# Reading substitutions in a nanobody against adenylate cyclase

The target is adenylate cyclase from Bacillales, possibly a single domain of it: MSQELEIEFKNILTPDEFFRLLNELSLTEDSFVTQVNDYFDTESFALKERQSALRIRHKLDRYTLTLKEPHPDGILETHQSLSSYEMQQFKEQQQLPEGDVKTALLQYGVVIDQLNHLGSLTTKRAELPWRSGLLVLDENQYLTITDYELEFEAKEYHKGKQHFEELLQHFSITTRPTLTKIQRFFEAATLL

The starting nanobody (VHH), numbered sequentially along its chain: QVQLQESGGGLVQPGGSLRLSCAASGSIDRIAGIGWYRQDPGKGRELVALIFVDIILLYAGSVKGRFTISRDNAKNTVYLEMSSLKPEDTAVYYCNAKVAGRGGGYTEFWGQGTQVTVSS

A model of the two together, with the target as the first chain:
Amino acid sequence: MSQELEIEFKNILTPDEFFRLLNELSLTEDSFVTQVNDYFDTESFALKERQSALRIRHKLDRYTLTLKEPHPDGILETHQSLSSYEMQQFKEQQQLPEGDVKTALLQYGVVIDQLNHLGSLTTKRAELPWRSGLLVLDENQYLTITDYELEFEAKEYHKGKQHFEELLQHFSITTRPTLTKIQRFFEAATLL
Amino acid sequence: QVQLQESGGGLVQPGGSLRLSCAASGSIDRIAGIGWYRQDPGKGRELVALIFVDIILLYAGSVKGRFTISRDNAKNTVYLEMSSLKPEDTAVYYCNAKVAGRGGGYTEFWGQGTQVTVSS
Repeated sequence: MSQELEIEFKNILTPDEFFRLLNELSLTEDSFVTQVNDYFDTESFALKERQSALRIRHKLDRYTLTLKEPHPDGILETHQSLSSYEMQQFKEQQQLPEGDVKTALLQYGVVIDQLNHLGSLTTKRAELPWRSGLLVLDENQYLTITDYELEFEAKEYHKGKQHFEELLQHFSITTRPTLTKIQRFFEAATLL
Repeated sequence: QVQLQESGGGLVQPGGSLRLSCAASGSIDRIAGIGWYRQDPGKGRELVALIFVDIILLYAGSVKGRFTISRDNAKNTVYLEMSSLKPEDTAVYYCNAKVAGRGGGYTEFWGQGTQVTVSS
């Protein structure tokens, strides 16, 4: 199955909070993997208007095309692996191979050759299994901004929320409601 | 579920200063971004200044160095300190709050606006 429901909680961190967490969780430079997210939408922002997002993630020499869609209990993610050739054909010639993401885009009435590259966001990411889910520390870089965030990918919304709040309290991290990476990217980009 | 009340607009001479206030109430603990937009007659609203979660401050290039956004968490109020005002700053200024949703989206809430007029 190429679809999954992602339930995640996120909190922006100050640099001091981020580096303190690294130390307390015994994370080192070797714990981090760099990934690059490239975002795509039409000139009329057809995906943004549906609270959706399309990205290609480059990580460990793999390219994954992902469509994110809203869901009452989280984010519905549809994944499609791309070869490096297929990634190039999409970025340069707006051609997309058959797969679940292309099918979903066509069902929205999105014209594939109108999808443009919006920009890139680079993340250094460390992941830890925690409480039947995944704890994630990110250092993100986009435009002229570097930000830090803590994420928790949970299996269930209510327990996940409770666990995340307990973790923030345990480490004395201020609770900060946080927009998604693409939403933060968009807000920063509109000021250029 | 978020209510925003602006105040502090008015008439000011070029080079003057003004302080706008936006009092937030309701479900304010879920606000992920809050800031100010302005609107000229016949045009869309443009972002002036935005605070992401008290840490990241963004300013439009046209106001950078002249305007300062800040937040008083004890009063649940966001301020826009405007100095060195120019006639082109004349607009209706709107407070805007972005409230993060459960499914990764967000909902925007708007105040009713406050008029700022810069003229001799």

Every structure and binding outcome here is a prediction, with no measurement behind it.

## 1. I28→V

Status of I28→V: predicted affinity is about that of the starting design. Neither isoleucine nor valine at this CDR1 position makes lasting contact with the target, so trimming a methyl group has little to act on. I28 stays.

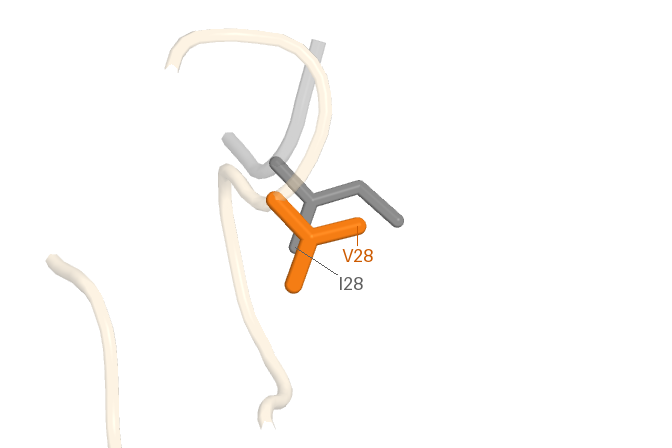
I28→V, with no target residue near enough to draw; close-ups show the old side chain in gray, the new in orange and target residues in blue. In every panel, a dashed line is a polar contact in that particular model; the text counts only contacts that most of the models share.

## 2. I55→V

I55→V, applied to the nanobody, yields a tighter predicted binder. In CDR2, isoleucine rests against the target's I12, T14 and R176, and valine keeps I12 and R176. The contacts do not explain the gain, though a smaller branched side chain may sit more comfortably here. This mutant becomes the best design so far.

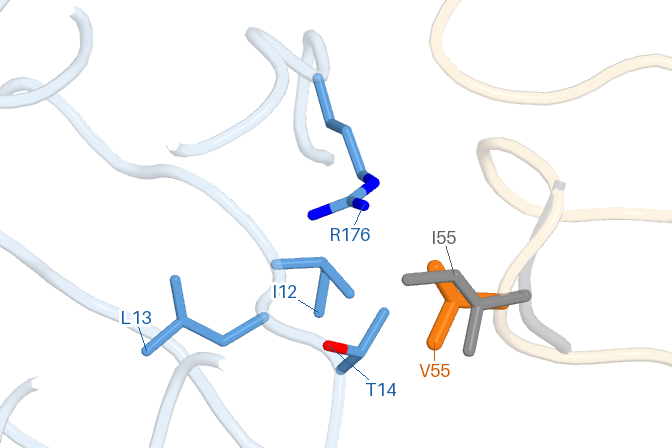
I55→V beside target residues I12, L13, T14 and R176.

## 3. D29→E, R30→D and L58→F

Next to the best design so far, the mutant with D29→E, R30→D and L58→F is predicted to bind worse. The CDR1 positions 29 and 30 only graze the target's P177, before and after. In CDR2, L58 lies against the target's I145, E187, A188 and L191, whereas phenylalanine retains only I145.

The nanobody's framework L47 also loses target L191, although its D54 gains a salt bridge to target R176. A poorly fitting ring is a plausible cause, but the substitutions are not tested separately. All three are dropped.

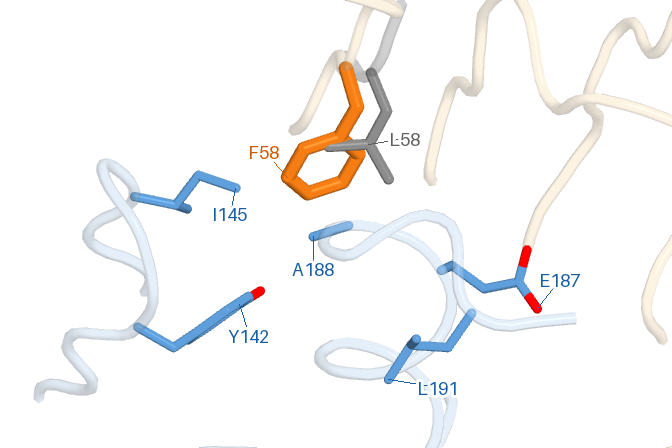
L58→F among target residues Y142, I145, E187, A188 and L191.

## 4. A32→I

Status of A32→I: predicted affinity falls sharply. The small CDR1 alanine nestles against the target's P177, T178 and L179. With isoleucine, the complex cannot be placed reliably, so the new contacts are unknown. There is probably no room for a branched side chain so close to this loop, and A32 stays.

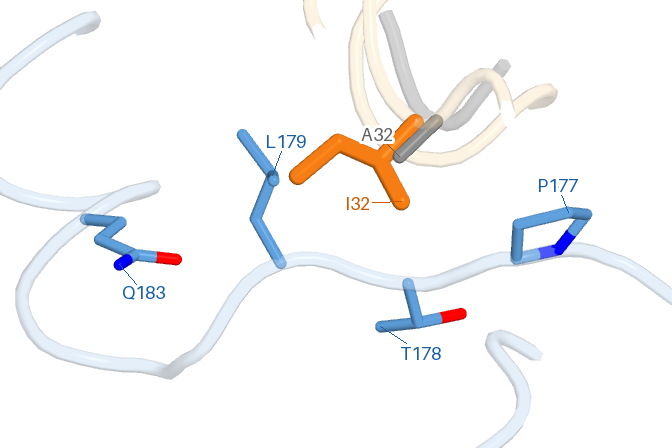
A32→I, with the mutant laid onto the earlier design's pose, near target P177, T178, L179 and Q183.

## 5. Y59→F

Y59→F yields a binder predicted to be about equivalent to the best design so far. Either ring at this CDR2 position just brushes the target's L191, which suggests that the tyrosine hydroxyl contributes little to the interface. The substitution is not kept.

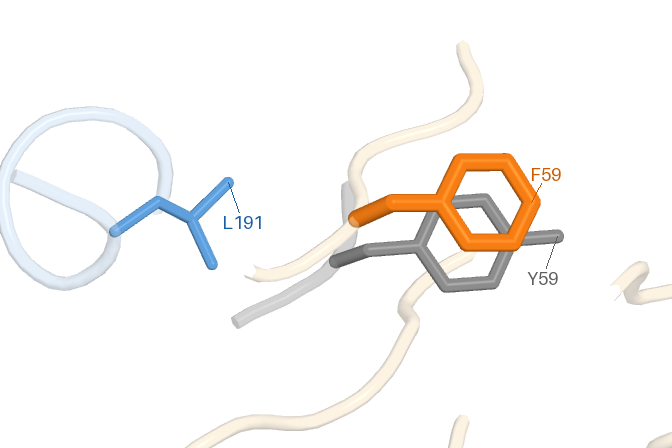
Y59→F near target residue L191.

## 6. Y106→D

Compared with the best design so far, the Y106→D mutant is expected to bind about equally well. The CDR3 tyrosine lies along the target's L179 and Q183 and forms a backbone hydrogen bond to its Q51. Aspartate keeps L179 and Q183, gives up the Q51 bond, and hydrogen-bonds to target T180, including its backbone.

Elsewhere, the nanobody's G104 loses its backbone bond to target Q183, and its E108 comes near the like-charged target E187. Gains and losses appear to cancel, and Y106 stays.

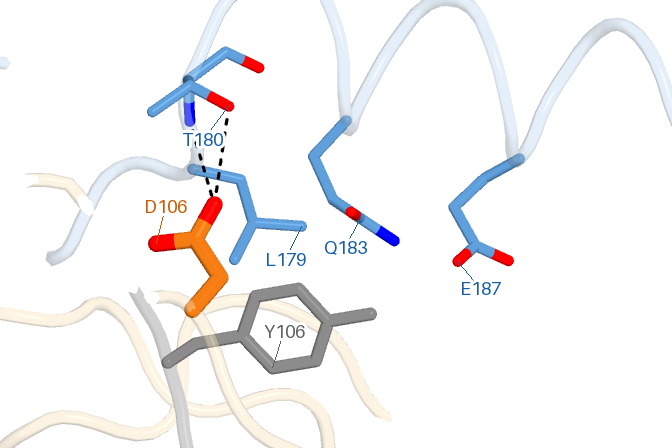
Y106→D with target residues L179, T180, Q183 and E187.

## 7. A32→F

Status of A32→F: computed affinity is greatly diminished. Phenylalanine touches the target's L179 and E187 but loses alanine's hold on P177 and T178, and the whole nanobody shifts. Its L50 and L58 leave target E187, and its F52 leaves target L179. Together with isoleucine, this suggests that bulk at position 32 pushes the partners out of register. Alanine stays.

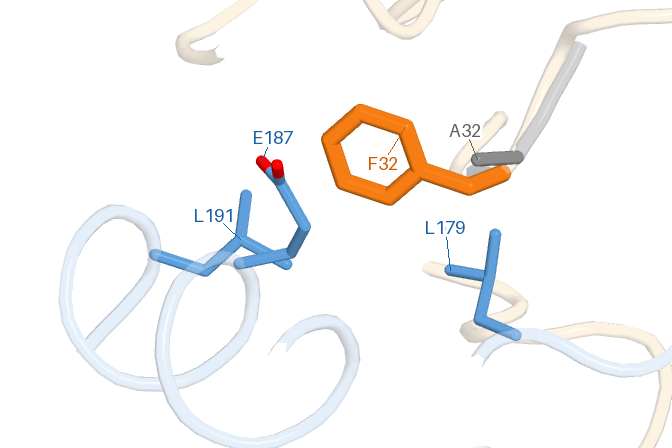
A32→F, with the old binder laid onto the new pose, near target L179, E187 and L191.

## 8. D29→I, G103→D and G105→E

Applied together, D29→I, G103→D and G105→E yield a binder predicted to match the best design so far. Position 29 still only skims the target's P177. In CDR3, D103 turns a glancing approach to target P70, H71, G74 and I75 into a hydrogen bond with the G74 backbone. E105 settles against target Q51 and P70, where glycine only grazed Q51 and Q183.

The added contacts bring no net benefit, perhaps because drawing acidic groups out of water has a cost. None of these substitutions is kept.

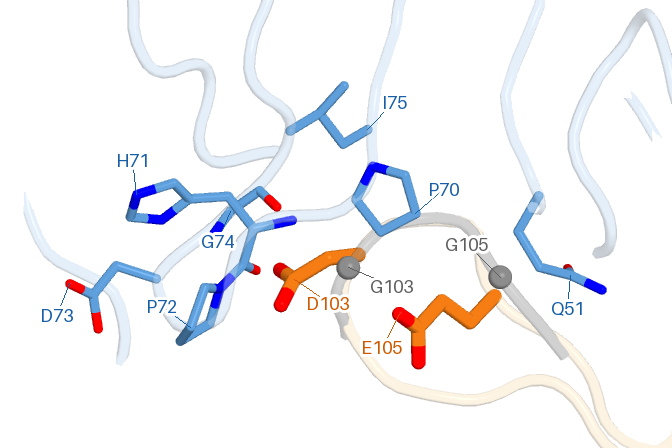
G103→D and G105→E beside target Q51 and the stretch from P70 to I75.

## 9. G105→A

Next to the best design so far, the G105→A mutant binds better in the prediction. Glycine lightly touches the target's Q51 and Q183, and alanine only Q51, so the contacts do not account for the gain. Alanine may stiffen the glycine-rich CDR3 without the charge that glutamate brought in the previous mutant. A105 is carried forward alongside V55.

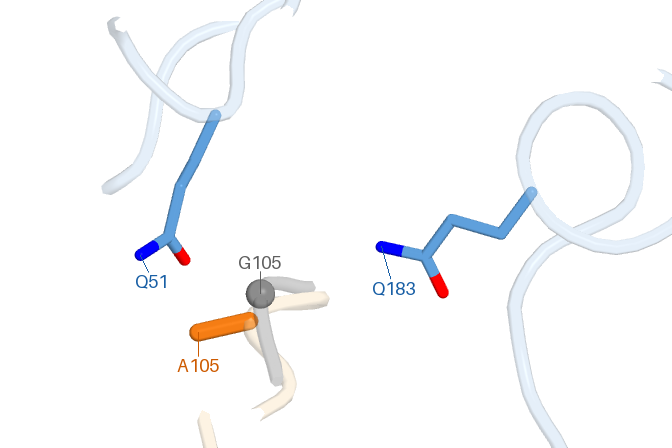
G105→A near target residues Q51 and Q183.

## 10. Y106→R

Status of Y106→R: predicted affinity drops far below that of the best design so far. Tyrosine lies against the target's L179 and Q183, while arginine finds no stable partner. The nanobody's G104 also loses its backbone bond to target Q183, but that happens harmlessly with aspartate too. The likelier problem is that the long, positive side chain fails to occupy a spot that both tyrosine and aspartate fill. Y106 stays.

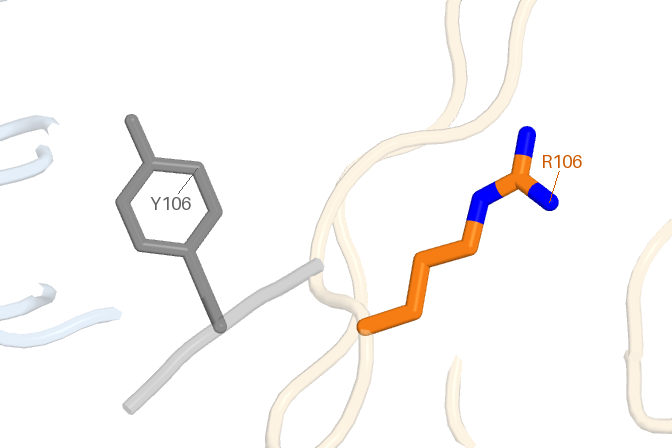
Y106→R, with the old binder laid onto the new pose and no target residue close enough to draw.

## 11. F52→R

F52→R yields a binder with about the same computed affinity as the best design so far. In CDR2, phenylalanine sits against the target's L179, R184 and E187. Arginine instead forms salt bridges with target D147 and E187 and hydrogen bonds to Y142 and the R184 backbone, while lying against the like-charged R184.

The nanobody's D54 pairs with target R176, but its Y37 loses a hydrogen bond to target E187 and its V53 leaves target I12 and P177. The polar network seems only to repay what is given up, so F52 stays at this step.

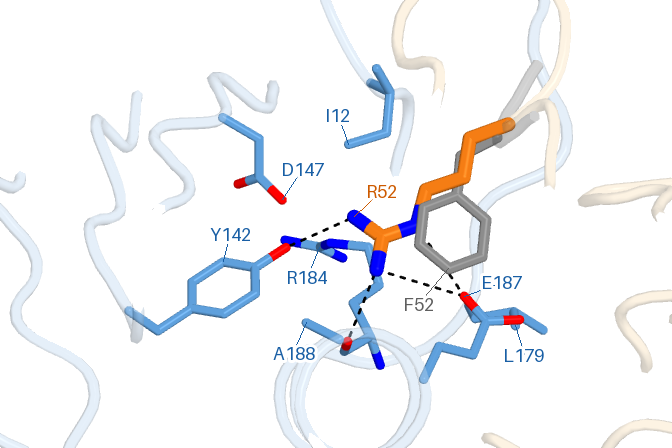
F52→R among target residues Y142, D147, L179, R184 and E187.

## 12. R30→N

Set against the best design so far, the R30→N mutant is predicted to bind about as well. Both side chains make only slight contact with the target's P177, so the positive charge at this CDR1 position appears dispensable. With nothing gained, R30 stays.

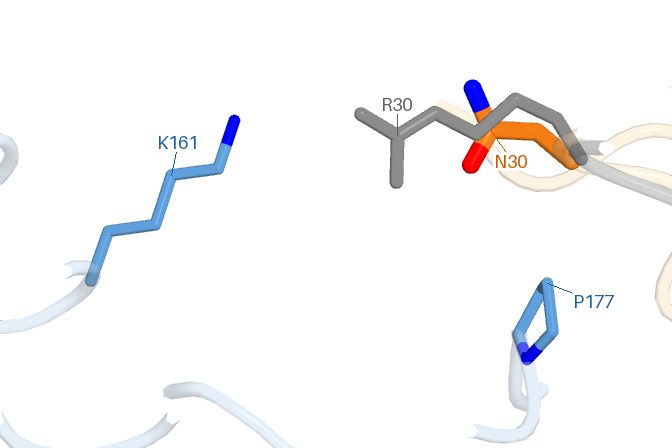
R30→N near target residues K161 and P177.

## 13. D29→S, G33→T and F52→R

Status of D29→S, G33→T and F52→R together: predicted affinity improves. Serine, like aspartate, only brushes the target's P177. In CDR1, G33 has no lasting contact, whereas threonine touches and hydrogen-bonds to target E187. R52 rebuilds its network with target Y142, D147, R184 and E187, and the nanobody's L47 now reaches target T190.

Since F52→R alone is neutral, the gain depends on at least one of its companions. T33 is the likelier, as it may replace the bond to target E187 that the nanobody's Y37 again loses, but no mutant isolates it. All three are carried forward.

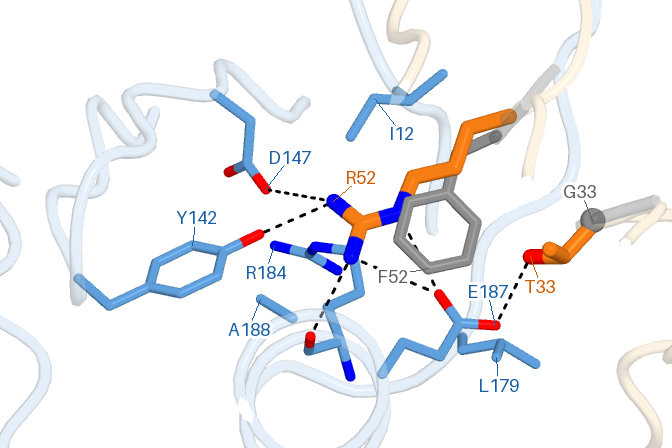
F52→R and G33→T with target residues Y142, D147, R184 and E187.

## 14. V53→G

V53→G, applied to this design, yields a tighter binder in the model. The CDR2 valine leans on the target's R176, which glycine hardly reaches, and contact with target P177 passes from the nanobody's A32 to its R30.

These changes offer no clear explanation. Valine has already lost target I12 and P177 with the arrival of R52, so glycine may let the loop relax at little cost. G53 is carried forward.

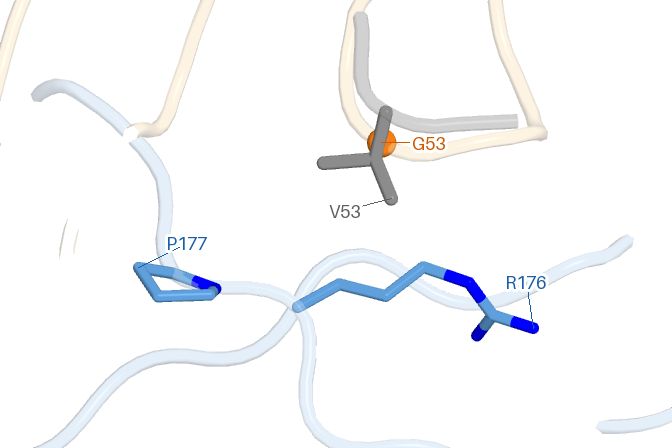
V53→G beside target residues R176 and P177.

## 15. L50→F

Next to the best design so far, the L50→F mutant is expected to bind equally well. Leucine in CDR2 meets the target's E187 and L191, and phenylalanine adds A188. The nanobody's I56 gains target I145, while its R30 loses target P177. This part of the target helix seems to accept either hydrophobic side chain, and L50 stays.

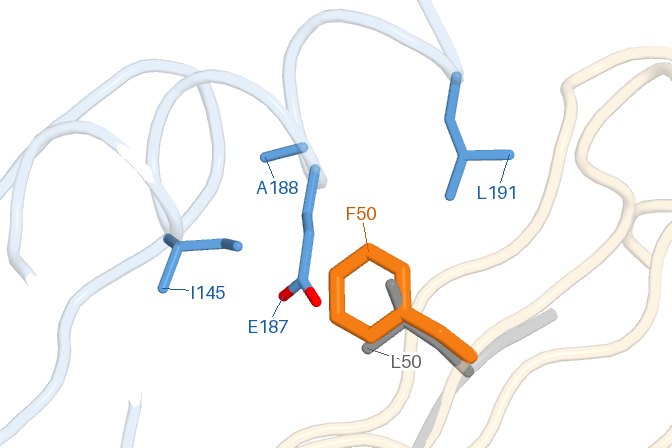
L50→F with target residues I145, E187, A188 and L191.

## 16. I28→T

Status of I28→T: predicted affinity is essentially retained. Threonine, like isoleucine and valine, stays clear of the target. The nanobody's A32 regains target P177 and its R102 loses a salt bridge to target D73, with no evident net effect. I28 stays.

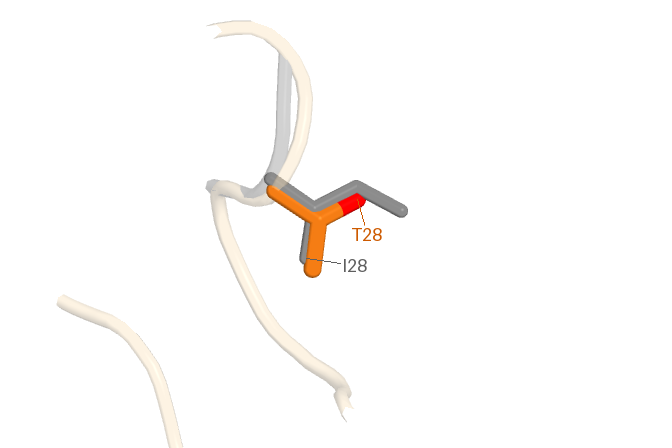
I28→T, with no target residue near enough to be shown.

## 17. V55→H, K98→H and Y106→A

V55→H, K98→H and Y106→A together yield a far looser predicted binder. H55 abandons valine's contacts with the target's I12, T14 and R176. In CDR3, H98 still touches target L179 but lacks lysine's salt bridge to E187, as suits a shorter, mostly neutral side chain. A106 retains target Q183 but loses tyrosine's contacts with Q51 and L179.

A new backbone bond between the nanobody's G104 and target T180 evidently does not compensate. The blame cannot be divided among the substitutions, and all are dropped.

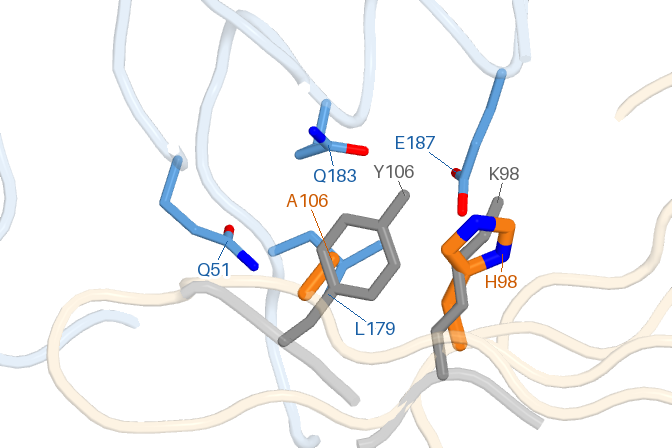
Y106→A and K98→H near target residues Q51, L179, Q183 and E187.

## The resulting design

The best design overall is mutant 14, carrying D29→S, G33→T, F52→R, V53→G, I55→V and G105→A. It has a confidently modelled interface and is predicted to bind far better than the starting nanobody.

Its sequence is: QVQLQESGGGLVQPGGSLRLSCAASGSISRIATIGWYRQDPGKGRELVALIRGDVILLYAGSVKGRFTISRDNAKNTVYLEMSSLKPEDTAVYYCNAKVAGRGGAYTEFWGQGTQVTVSS

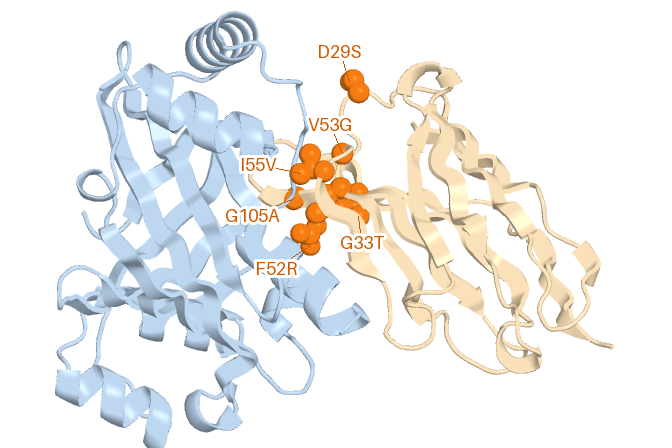
The whole final complex, with the target pale blue, the nanobody pale orange and side chains that differ from the start as orange spheres.

## What this target wants from a binder

The predictions favor polar and positive partners around the target's E187. The nanobody's T33 hydrogen-bonds to it, while K98 and R52 form salt bridges, with R52 also reaching target D147 and Y142. Arginine at 52 is no advance alone and helps only as part of a combination. Further charge pairs join nanobody D54 to target R176 and nanobody R102 to target D73, though neither consistently tracks the outcome.

Beside this polar center, the models favor hydrophobic cover of the target's I145, A188 and L191, supplied by the nanobody's L47, L50 and L58. Phenylalanine is tolerated at 50 but suspect at 58.

Small residues are favored near the target loop from R176 to L179: alanine at nanobody position 32, glycine at 53 and valine at 55. In CDR3, the predictions prefer alanine to glycine at 105, and tyrosine or aspartate at 106 to meet target L179 and Q183. Nanobody positions 28, 30 and 59 offer little leverage with the residues tried.

Above all, the predictions argue against bulk at 32, arginine at 106, and giving up V55, K98 and Y106 together. They also show that adding contacts does not by itself make a design better.